Q: The target is a bacterial JAB domain-containing protein with this sequence: MEAAVQPDPVLNIPPQLWRELLDELHRRTGERHESGAFLLGRSDQHGRHAEKIVYYDDLDPAAYRTGVVIMHAHSFGPLWEICRGSGLSVVADIHVHPKRAFQSLADRNNPMIATAGHLALIVPWFARPPVEVKELGFFEYRGRHRWQNLGGPGIERFLRIGNAEVLS

The starting design is a 63-residue minibinder: MSIEEKIKEIDELFEKFLFQLFEPVNFAEALIKSEEAKKKHLEENAEEIFERFIKNVKEVLKK

Folding the sequences together gives this model.
Amino acid sequence: MEAAVQPDPVLNIPPQLWRELLDELHRRTGERHESGAFLLGRSDQHGRHAEKIVYYDDLDPAAYRTGVVIMHAHSFGPLWEICRGSGLSVVADIHVHPKRAFQSLADRNNPMIATAGHLALIVPWFARPPVEVKELGFFEYRGRHRWQNLGGPGIERFLRIGNAEVLS
Amino acid sequence: MSIEEKIKEIDELFEKFLFQLFEPVNFAEALIKSEEAKKKHLEENAEEIFERFIKNVKEVLKK
Repeated sequence: MEAAVQPDPVLNIPPQLWRELLDELHRRTGERHESGAFLLGRSDQHGRHAEKIVYYDDLDPAAYRTGVVIMHAHSFGPLWEICRGSGLSVVADIHVHPKRAFQSLADRNNPMIATAGHLALIVPWFARPPVEVKELGFFEYRGRHRWQNLGGPGIERFLRIGNAEVLS
Repeated sequence: MSIEEKIKEIDELFEKFLFQLFEPVNFAEALIKSEEAKKKHLEENAEEIFERFIKNVKEVLKK
């Protein structure tokens, strides 16, 4: 039996979608609380490709009521309907912090999708423009409250926004 | 909480449980055939997904 080859996780986000996402995430914070969204898309040999955004407060108007993102179980039926209707799957989630993009204990214990390989982005400073890719938090869930940090200097290996030919 | 409200909440939890089991939400294994990816997903994740479902059901029943 030959060994399986597991490529590094890669999340591809079209630049126009990324701009729309950041603008909306910032607006939805009101600079008072967190905001967030599921990213839906498809996967192929080049990774996961975001195609559609489903904002948490569009699934549940109370998602931000406590000041942090909380997604209750009743949101997942409607989310599944969107996935089935569009032929897309959840490829990542993203949420916004008032401060730095560090993963809190609550974030670590409560993945939006409790599946190994799930990808989560955190945007600092209410997503105020400009948002620097190097300041993002980016994490892969490894199961059982464990996470792999994909952020920092090497983030471009795992997160590709727009022109993939651009190299530093 | 009424029994009807508890049943509704448990139904919602069960739908989330099914979503996580049968609609794979990550495609990190995109180079693996779709059936292999589903099998690997279940082998790696089903126990945790079930444990979280059961924990949440118990919390609903205590309301």

Where do they meet?

A: The binder uses two helices. Helix 1 lies along the target's A73 to W80 stretch, setting its F19 against a hydrophobic patch of target F76, L79, W80 and I113, and its far end reaches target S43. Helix 2 meets the target's P111 to A116 loop and its Y141 and R144, a more polar region of hydrogen bonds and salt bridges. All structures here, and all gains, losses and neutral effects, are computed rather than measured. Each round mutates the parent, meaning the best design so far.

Q: What does E23Y do in helix 1?

A: It is predicted to impair binding severely. In the parent, E23 rests against target W80 and hydrogen-bonds to target S89. With tyrosine, the binder has no reliable placement, so there are no new contacts to read. The ring may be too bulky for that space.

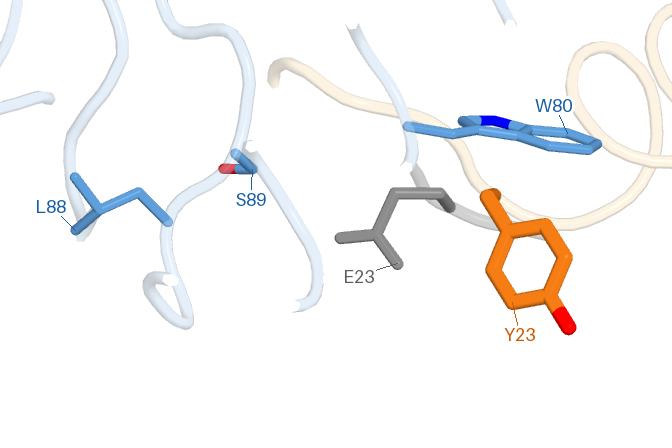
E23Y is shown near target W80, L88 and S89, with the old side chain gray, the new one orange and target residues blue. In every panel, a dashed line is a polar contact in that particular model; only those that persist from model to model count as bonds in the text.

Q: And E44I+E48Y in helix 2?

A: This pair is also predicted to impair binding greatly. Binder E44 has no stable contact, but E48 lies against target Y141 and R144, hydrogen-bonding to the tyrosine and to the arginine's backbone. The variant cannot be placed with confidence. Losing those bonds is a plausible cause, though this round doesn't separate the mutations.

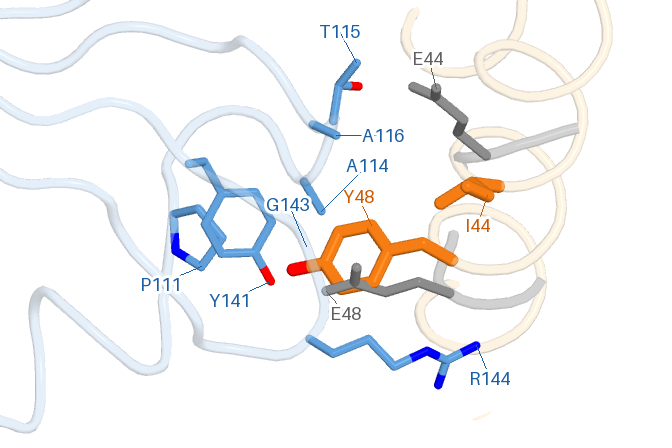
E44I+E48Y is overlaid on the parent's pose near target T115, Y141 and R144.

Q: What about F27E in helix 1?

A: Predicted binding is about the same, so the parent stays. F27 leans on target S43 and S89, whereas glutamate only grazes S43. The ring apparently contributes little.

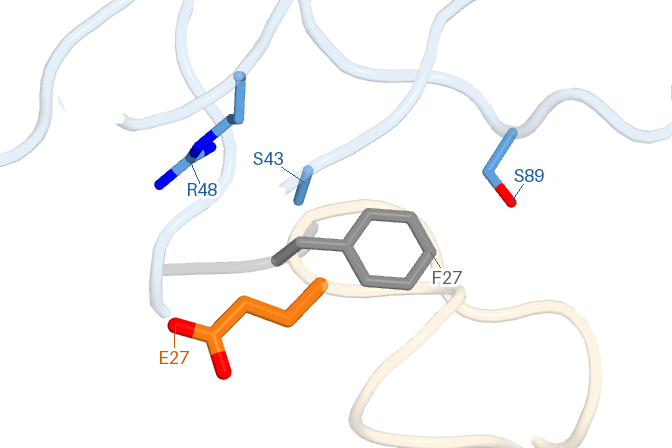
F27E is shown with target S43, R48 and S89.

Q: How does F19W fare?

A: It is predicted to impair binding sharply. F19 nestles among target F76, L79, W80 and I113, and the tryptophan variant finds no convincing pose. Both side chains are aromatic, which suggests that this patch selects for size and shape as well as hydrophobicity.

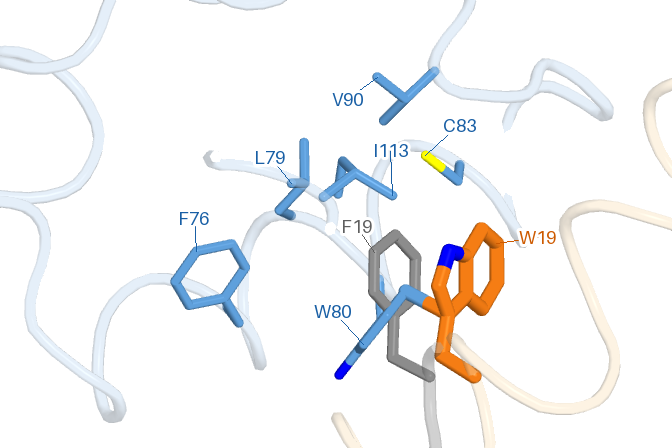
F19W is shown among target F76, L79, W80 and I113.

Q: What happens with F22W+E36K, one in each helix?

A: Together they are predicted to improve binding, and the variant becomes the parent. F22 has no lasting contact, but W22 reaches target W80, plausibly because its ring system is larger. Position 36 makes no steady contact before or after. Elsewhere, binder Q20 gains a hydrogen bond to the target's M112 backbone, P24 meets target T115, and E23 moves from target W80 to I113, while F27 and H41 lose target S89 and T115, respectively. The contacts point toward W22, but neither mutation is tested alone.

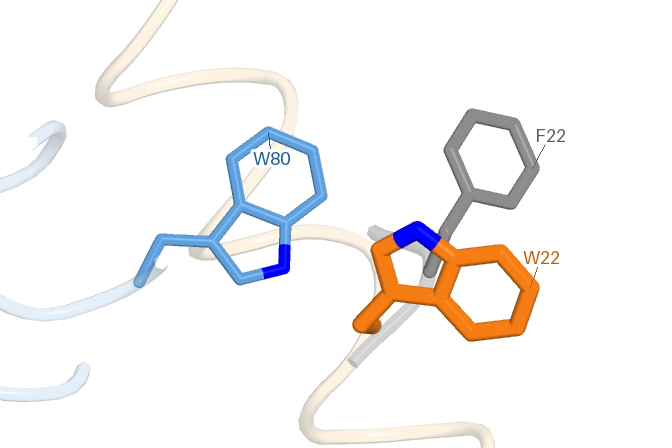
F22W is shown beside target W80.

Q: On that parent, what does H41F do?

A: It is predicted to impair binding and is dropped. Either ring at this helix 2 position sits against target A116, so the local contact doesn't explain the result. Farther off, binder Q20 loses its bond to target M112, and binder E23 trades target I113 for V90.

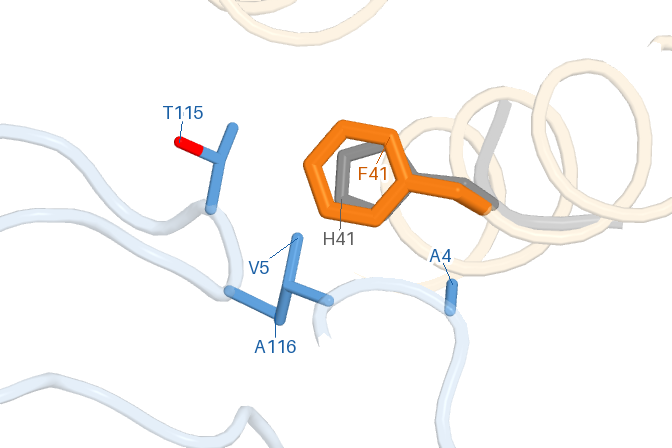
H41F is shown with target A4, V5, T115 and A116.

Q: And E15R+A30L, both in helix 1?

A: The prediction is that they impair binding badly. E15 lies against target G77 and W80, while arginine merely brushes W80. Leucine at 30 keeps alanine's contact with target S43. The binder also loses Q20's bond to target M112 and some packing on target I113 and A114. Either mutation could be responsible.

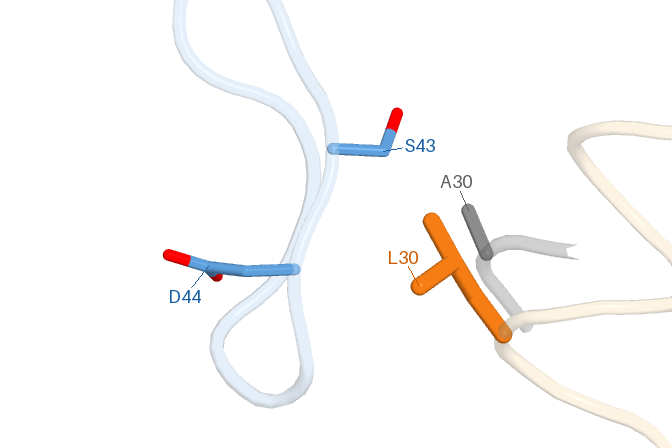
A30L is shown next to target S43 and D44.

Q: What comes of E12G+W22Y?

A: This combination is predicted to impair binding. Glycine gives up most of E12's contact with target A73 and H74, and tyrosine hardly reaches target W80, where W22 rests. Both mutations thin the packing of helix 1, and glycine may also make the helix less stable.

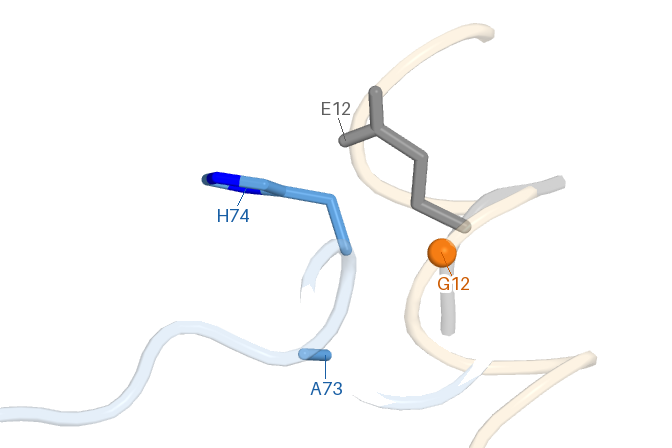
E12G is shown with target A73 and H74.

Q: What about E48Y by itself?

A: Alone, it is predicted to impair binding severely, leaving no dependable pose. Damage of that size therefore doesn't require E44I. A carboxylate can accept hydrogen bonds from both target Y141 and the R144 backbone, an arrangement that a long, rigid phenol probably cannot reproduce.

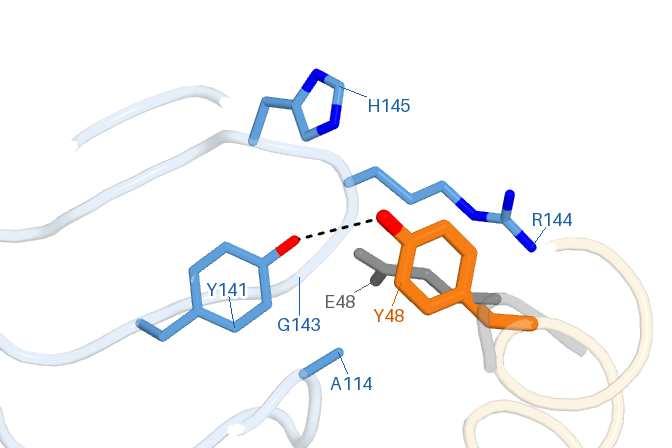
E48Y is shown with target Y141, G143, R144 and H145.

Q: How does E23Q turn out?

A: It is predicted to improve binding and is carried forward. The parent's E23 touches target I113 and T115, and glutamine keeps I113. Binder F19 picks up target I113 again, while E15 loses target W80. Glutamine has glutamate's reach without its charge, so it may be easier to bury beside a hydrophobic residue.

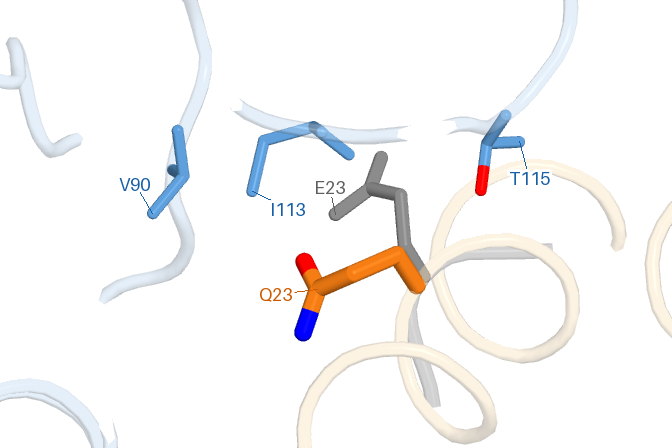
E23Q is shown near target V90, I113 and T115.

Q: And F27Y+E48W?

A: They are predicted to impair binding heavily. In the parent, F27 touches target G117 and E48 bonds to target Y141 and R144, but the variant's placement is uncertain. The effects aren't separated, although the result resembles that of the other aromatic replacement at binder position 48.

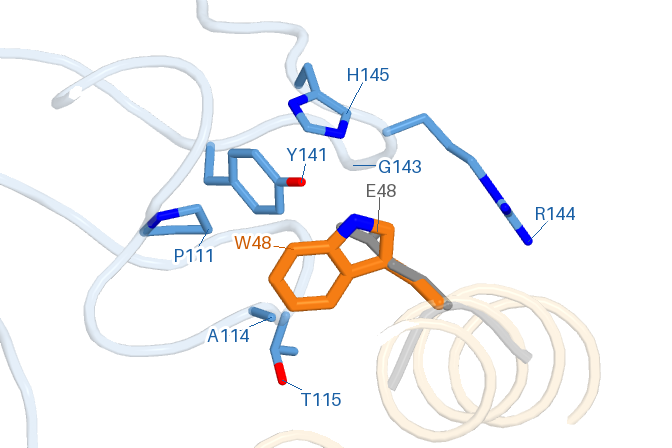
E48W is overlaid on the parent's pose near target Y141, R144 and H145.

Q: What does L13F+Q20F do to helix 1?

A: It is predicted to impair binding by a wide margin. Position 13 stays on target A73. Q20 hydrogen-bonds to the target backbone at M112 and A114, whereas F20 presses against target F76, I113 and A114. The binder shifts, bringing F19 to target C83 and V90 and taking L31 off target S43. The added hydrophobic contact seems not to compensate, perhaps because a phenyl ring cannot satisfy those backbone groups.

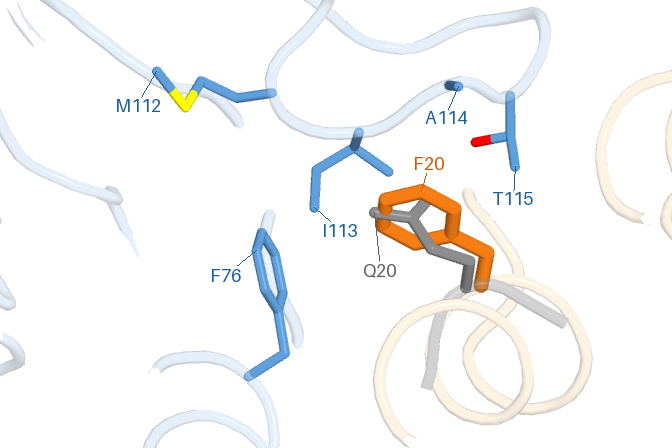
Q20F is shown with target F76, M112, I113 and A114.

Q: What about L31T+I32F, where helix 1 runs into the loop?

A: Binding is predicted to be essentially unchanged, and neither mutation is kept. L31 rests on target S43 and R48, while threonine only skims target Q6, as does either residue at 32. Leucine's contacts appear dispensable, at least in this pairing.

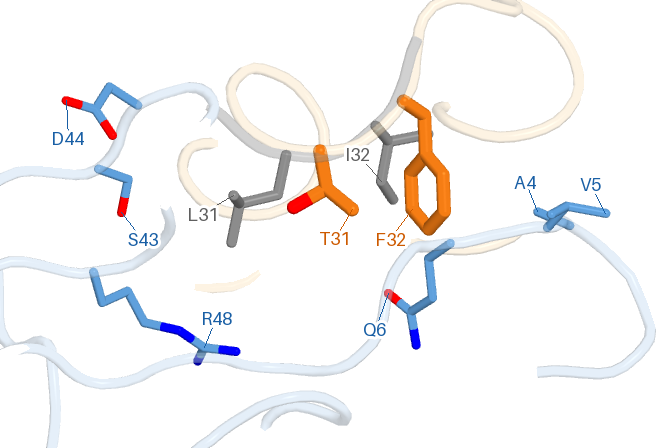
L31T+I32F is shown near target Q6, S43 and R48.

Q: And L18V+N45F?

A: These are predicted to impair binding greatly, and no trustworthy pose emerges. In helix 1, L18 lies against target W80. In helix 2, N45 touches target T115 and hydrogen-bonds to the A116 backbone. Valine is shorter and less suited to helices, and phenylalanine's side chain cannot make that bond, so both could contribute.

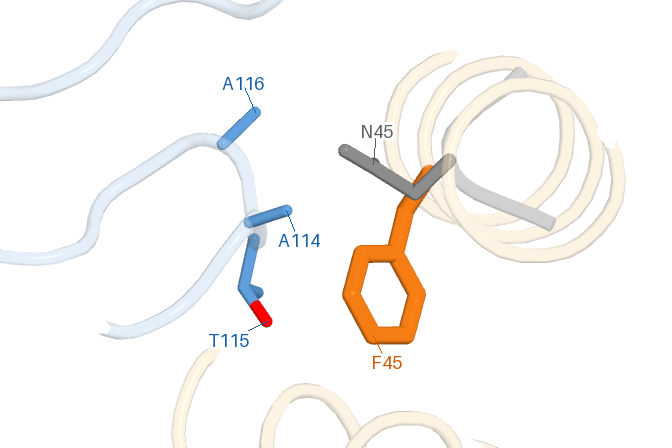
N45F is shown beside target A114, T115 and A116.

Q: How does F27T+L31F do?

A: It is predicted to improve binding, making this the new parent. Position 27 exchanges its contact with target G117 for light touches on target V5, T115 and A116. F31 keeps leucine's contacts with target S43 and R48 and adds Q6 and G47, and binder E15 regains target W80. The broad ring may cover this edge of the site more fully, though threonine's share is unknown.

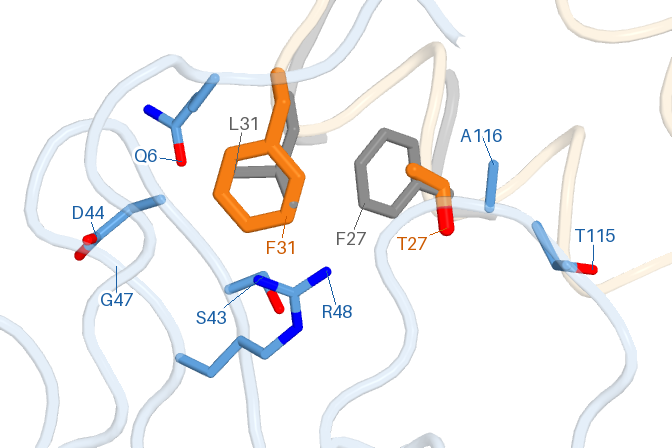
F27T+L31F is shown with target Q6, S43, G47, R48 and T115.

Q: What follows from F19Q+R52D?

A: The pair is predicted to impair binding drastically, with no clear pose. Glutamine puts a polar group where F19 meets the target's hydrophobic patch. In helix 2, R52 lies on target P111 and hydrogen-bonds to target Y141, H145 and the N109 backbone. Aspartate is much shorter and cannot donate such bonds. Either loss might be enough.

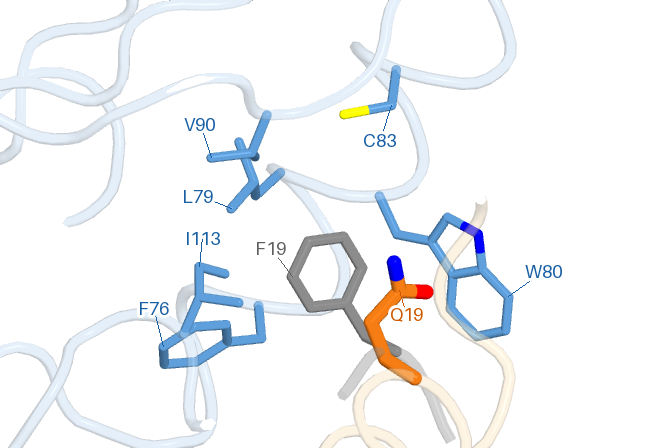
F19Q is overlaid on the parent's pose among target F76, L79, W80 and I113.

Q: And E15N+Q23N?

A: Shortening both is predicted to impair binding. E15 contacts target G77 and W80, while N15 scarcely reaches W80. N23 keeps target I113 and adds T115, and binder F31 loses target Q6. Reduced packing at 15 is one possible cause, but the round doesn't isolate it.

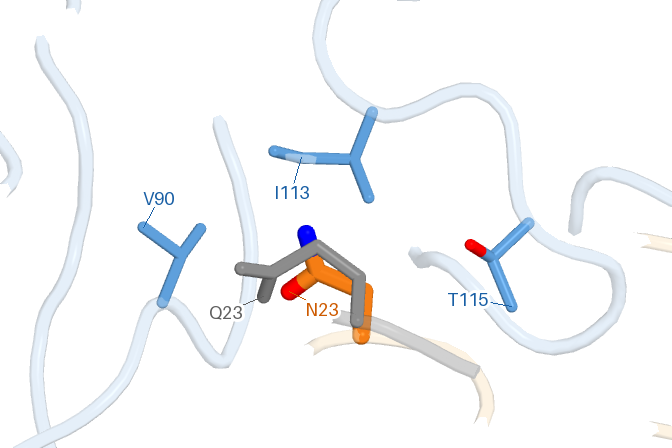
Q23N is shown near target V90, I113 and T115.

Q: What does N26H do?

A: Its predicted effect on binding is neutral, so the parent stands. Asparagine and histidine both just graze target S89, suggesting that this helix 1 position is peripheral. Binder I49 loses target A114 at no evident cost.

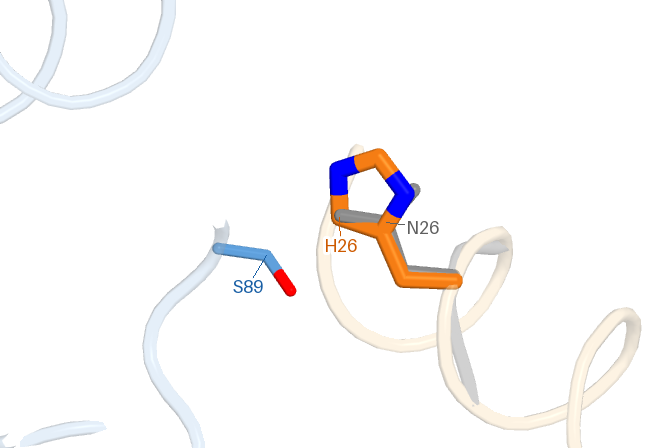
N26H is shown beside target S89.

Q: What about Q23F+N45S?

A: It is predicted to impair binding strongly. Where Q23 touches target I113, F23 also engages target F38, F76, L79 and W80. The binder shifts, however, and its E12 and L13 come away from the target's A73 region. Serine at 45 loses asparagine's bond to the target's A116 backbone and only brushes that loop. F23 may compete with F19 for the same patch, although the lost bond could matter too.

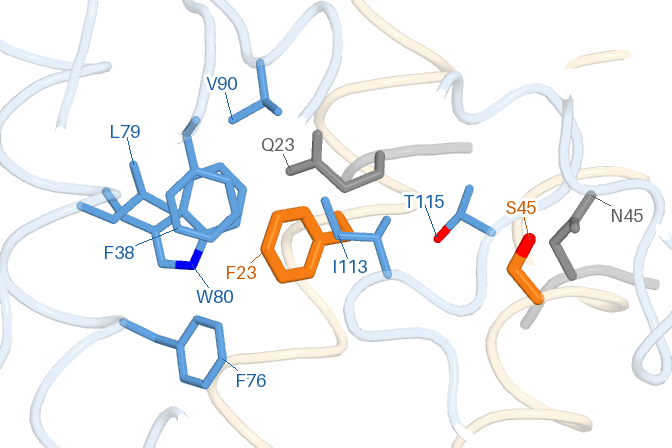
Q23F+N45S is shown with target F38, F76, W80, I113 and T115.

Q: Which design is best overall?

A: The one carrying F22W+E23Q+F27T+L31F+E36K, which has a confidently modelled interface and is predicted to bind far better than the start. Its sequence is: MSIEEKIKEIDELFEKFLFQLWQPVNTAEAFIKSEKAKKKHLEENAEEIFERFIKNVKEVLKK

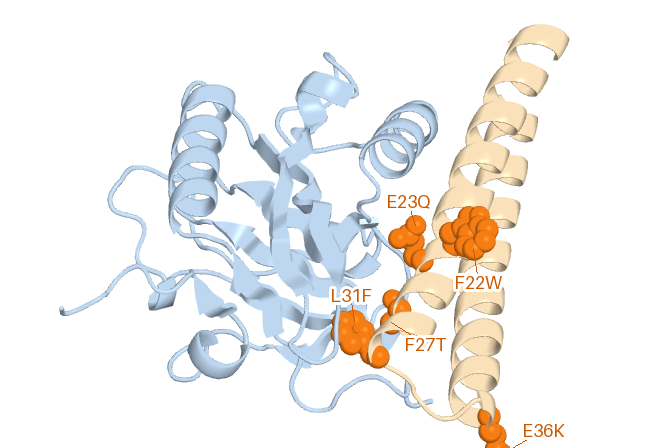
The final complex is shown with the target pale blue, the binder pale orange and the side chains that differ from the start as orange spheres.

Q: What does this target want from a binder?

A: On helix 1, the predictions favor phenylalanine at 19 against target F76, L79, W80 and I113, with binder E15, L18 and W22 gathered around target W80. They favor glutamine at 20 for bonding to the target backbone, and glutamine over glutamate at 23 beside target I113. At the helix's end, they prefer phenylalanine at 31 paired with threonine at 27.

On helix 2, they favor keeping the polar side chains: N45 for the target's A116 backbone, and E48 and R52 for the hydrogen bonds around target Y141. Binder E47 and E51 form salt bridges with target R144, though neither is varied. Among these preferences, those at 19, 23 and 48 rest on single mutations, while the others are inferred from pairs.

Binder positions 26 and 27 look tolerant. The predictions argue against tryptophan at 19, phenylalanine at 41 and aromatic rings at 23 or 48. Less directly, they disfavor replacing the amides at 20 and 45 or shortening the side chains along the target's A73 to W80 stretch. Larger rings appear useful at the margins of the interface, but costly where they displace a hydrogen-bonding side chain.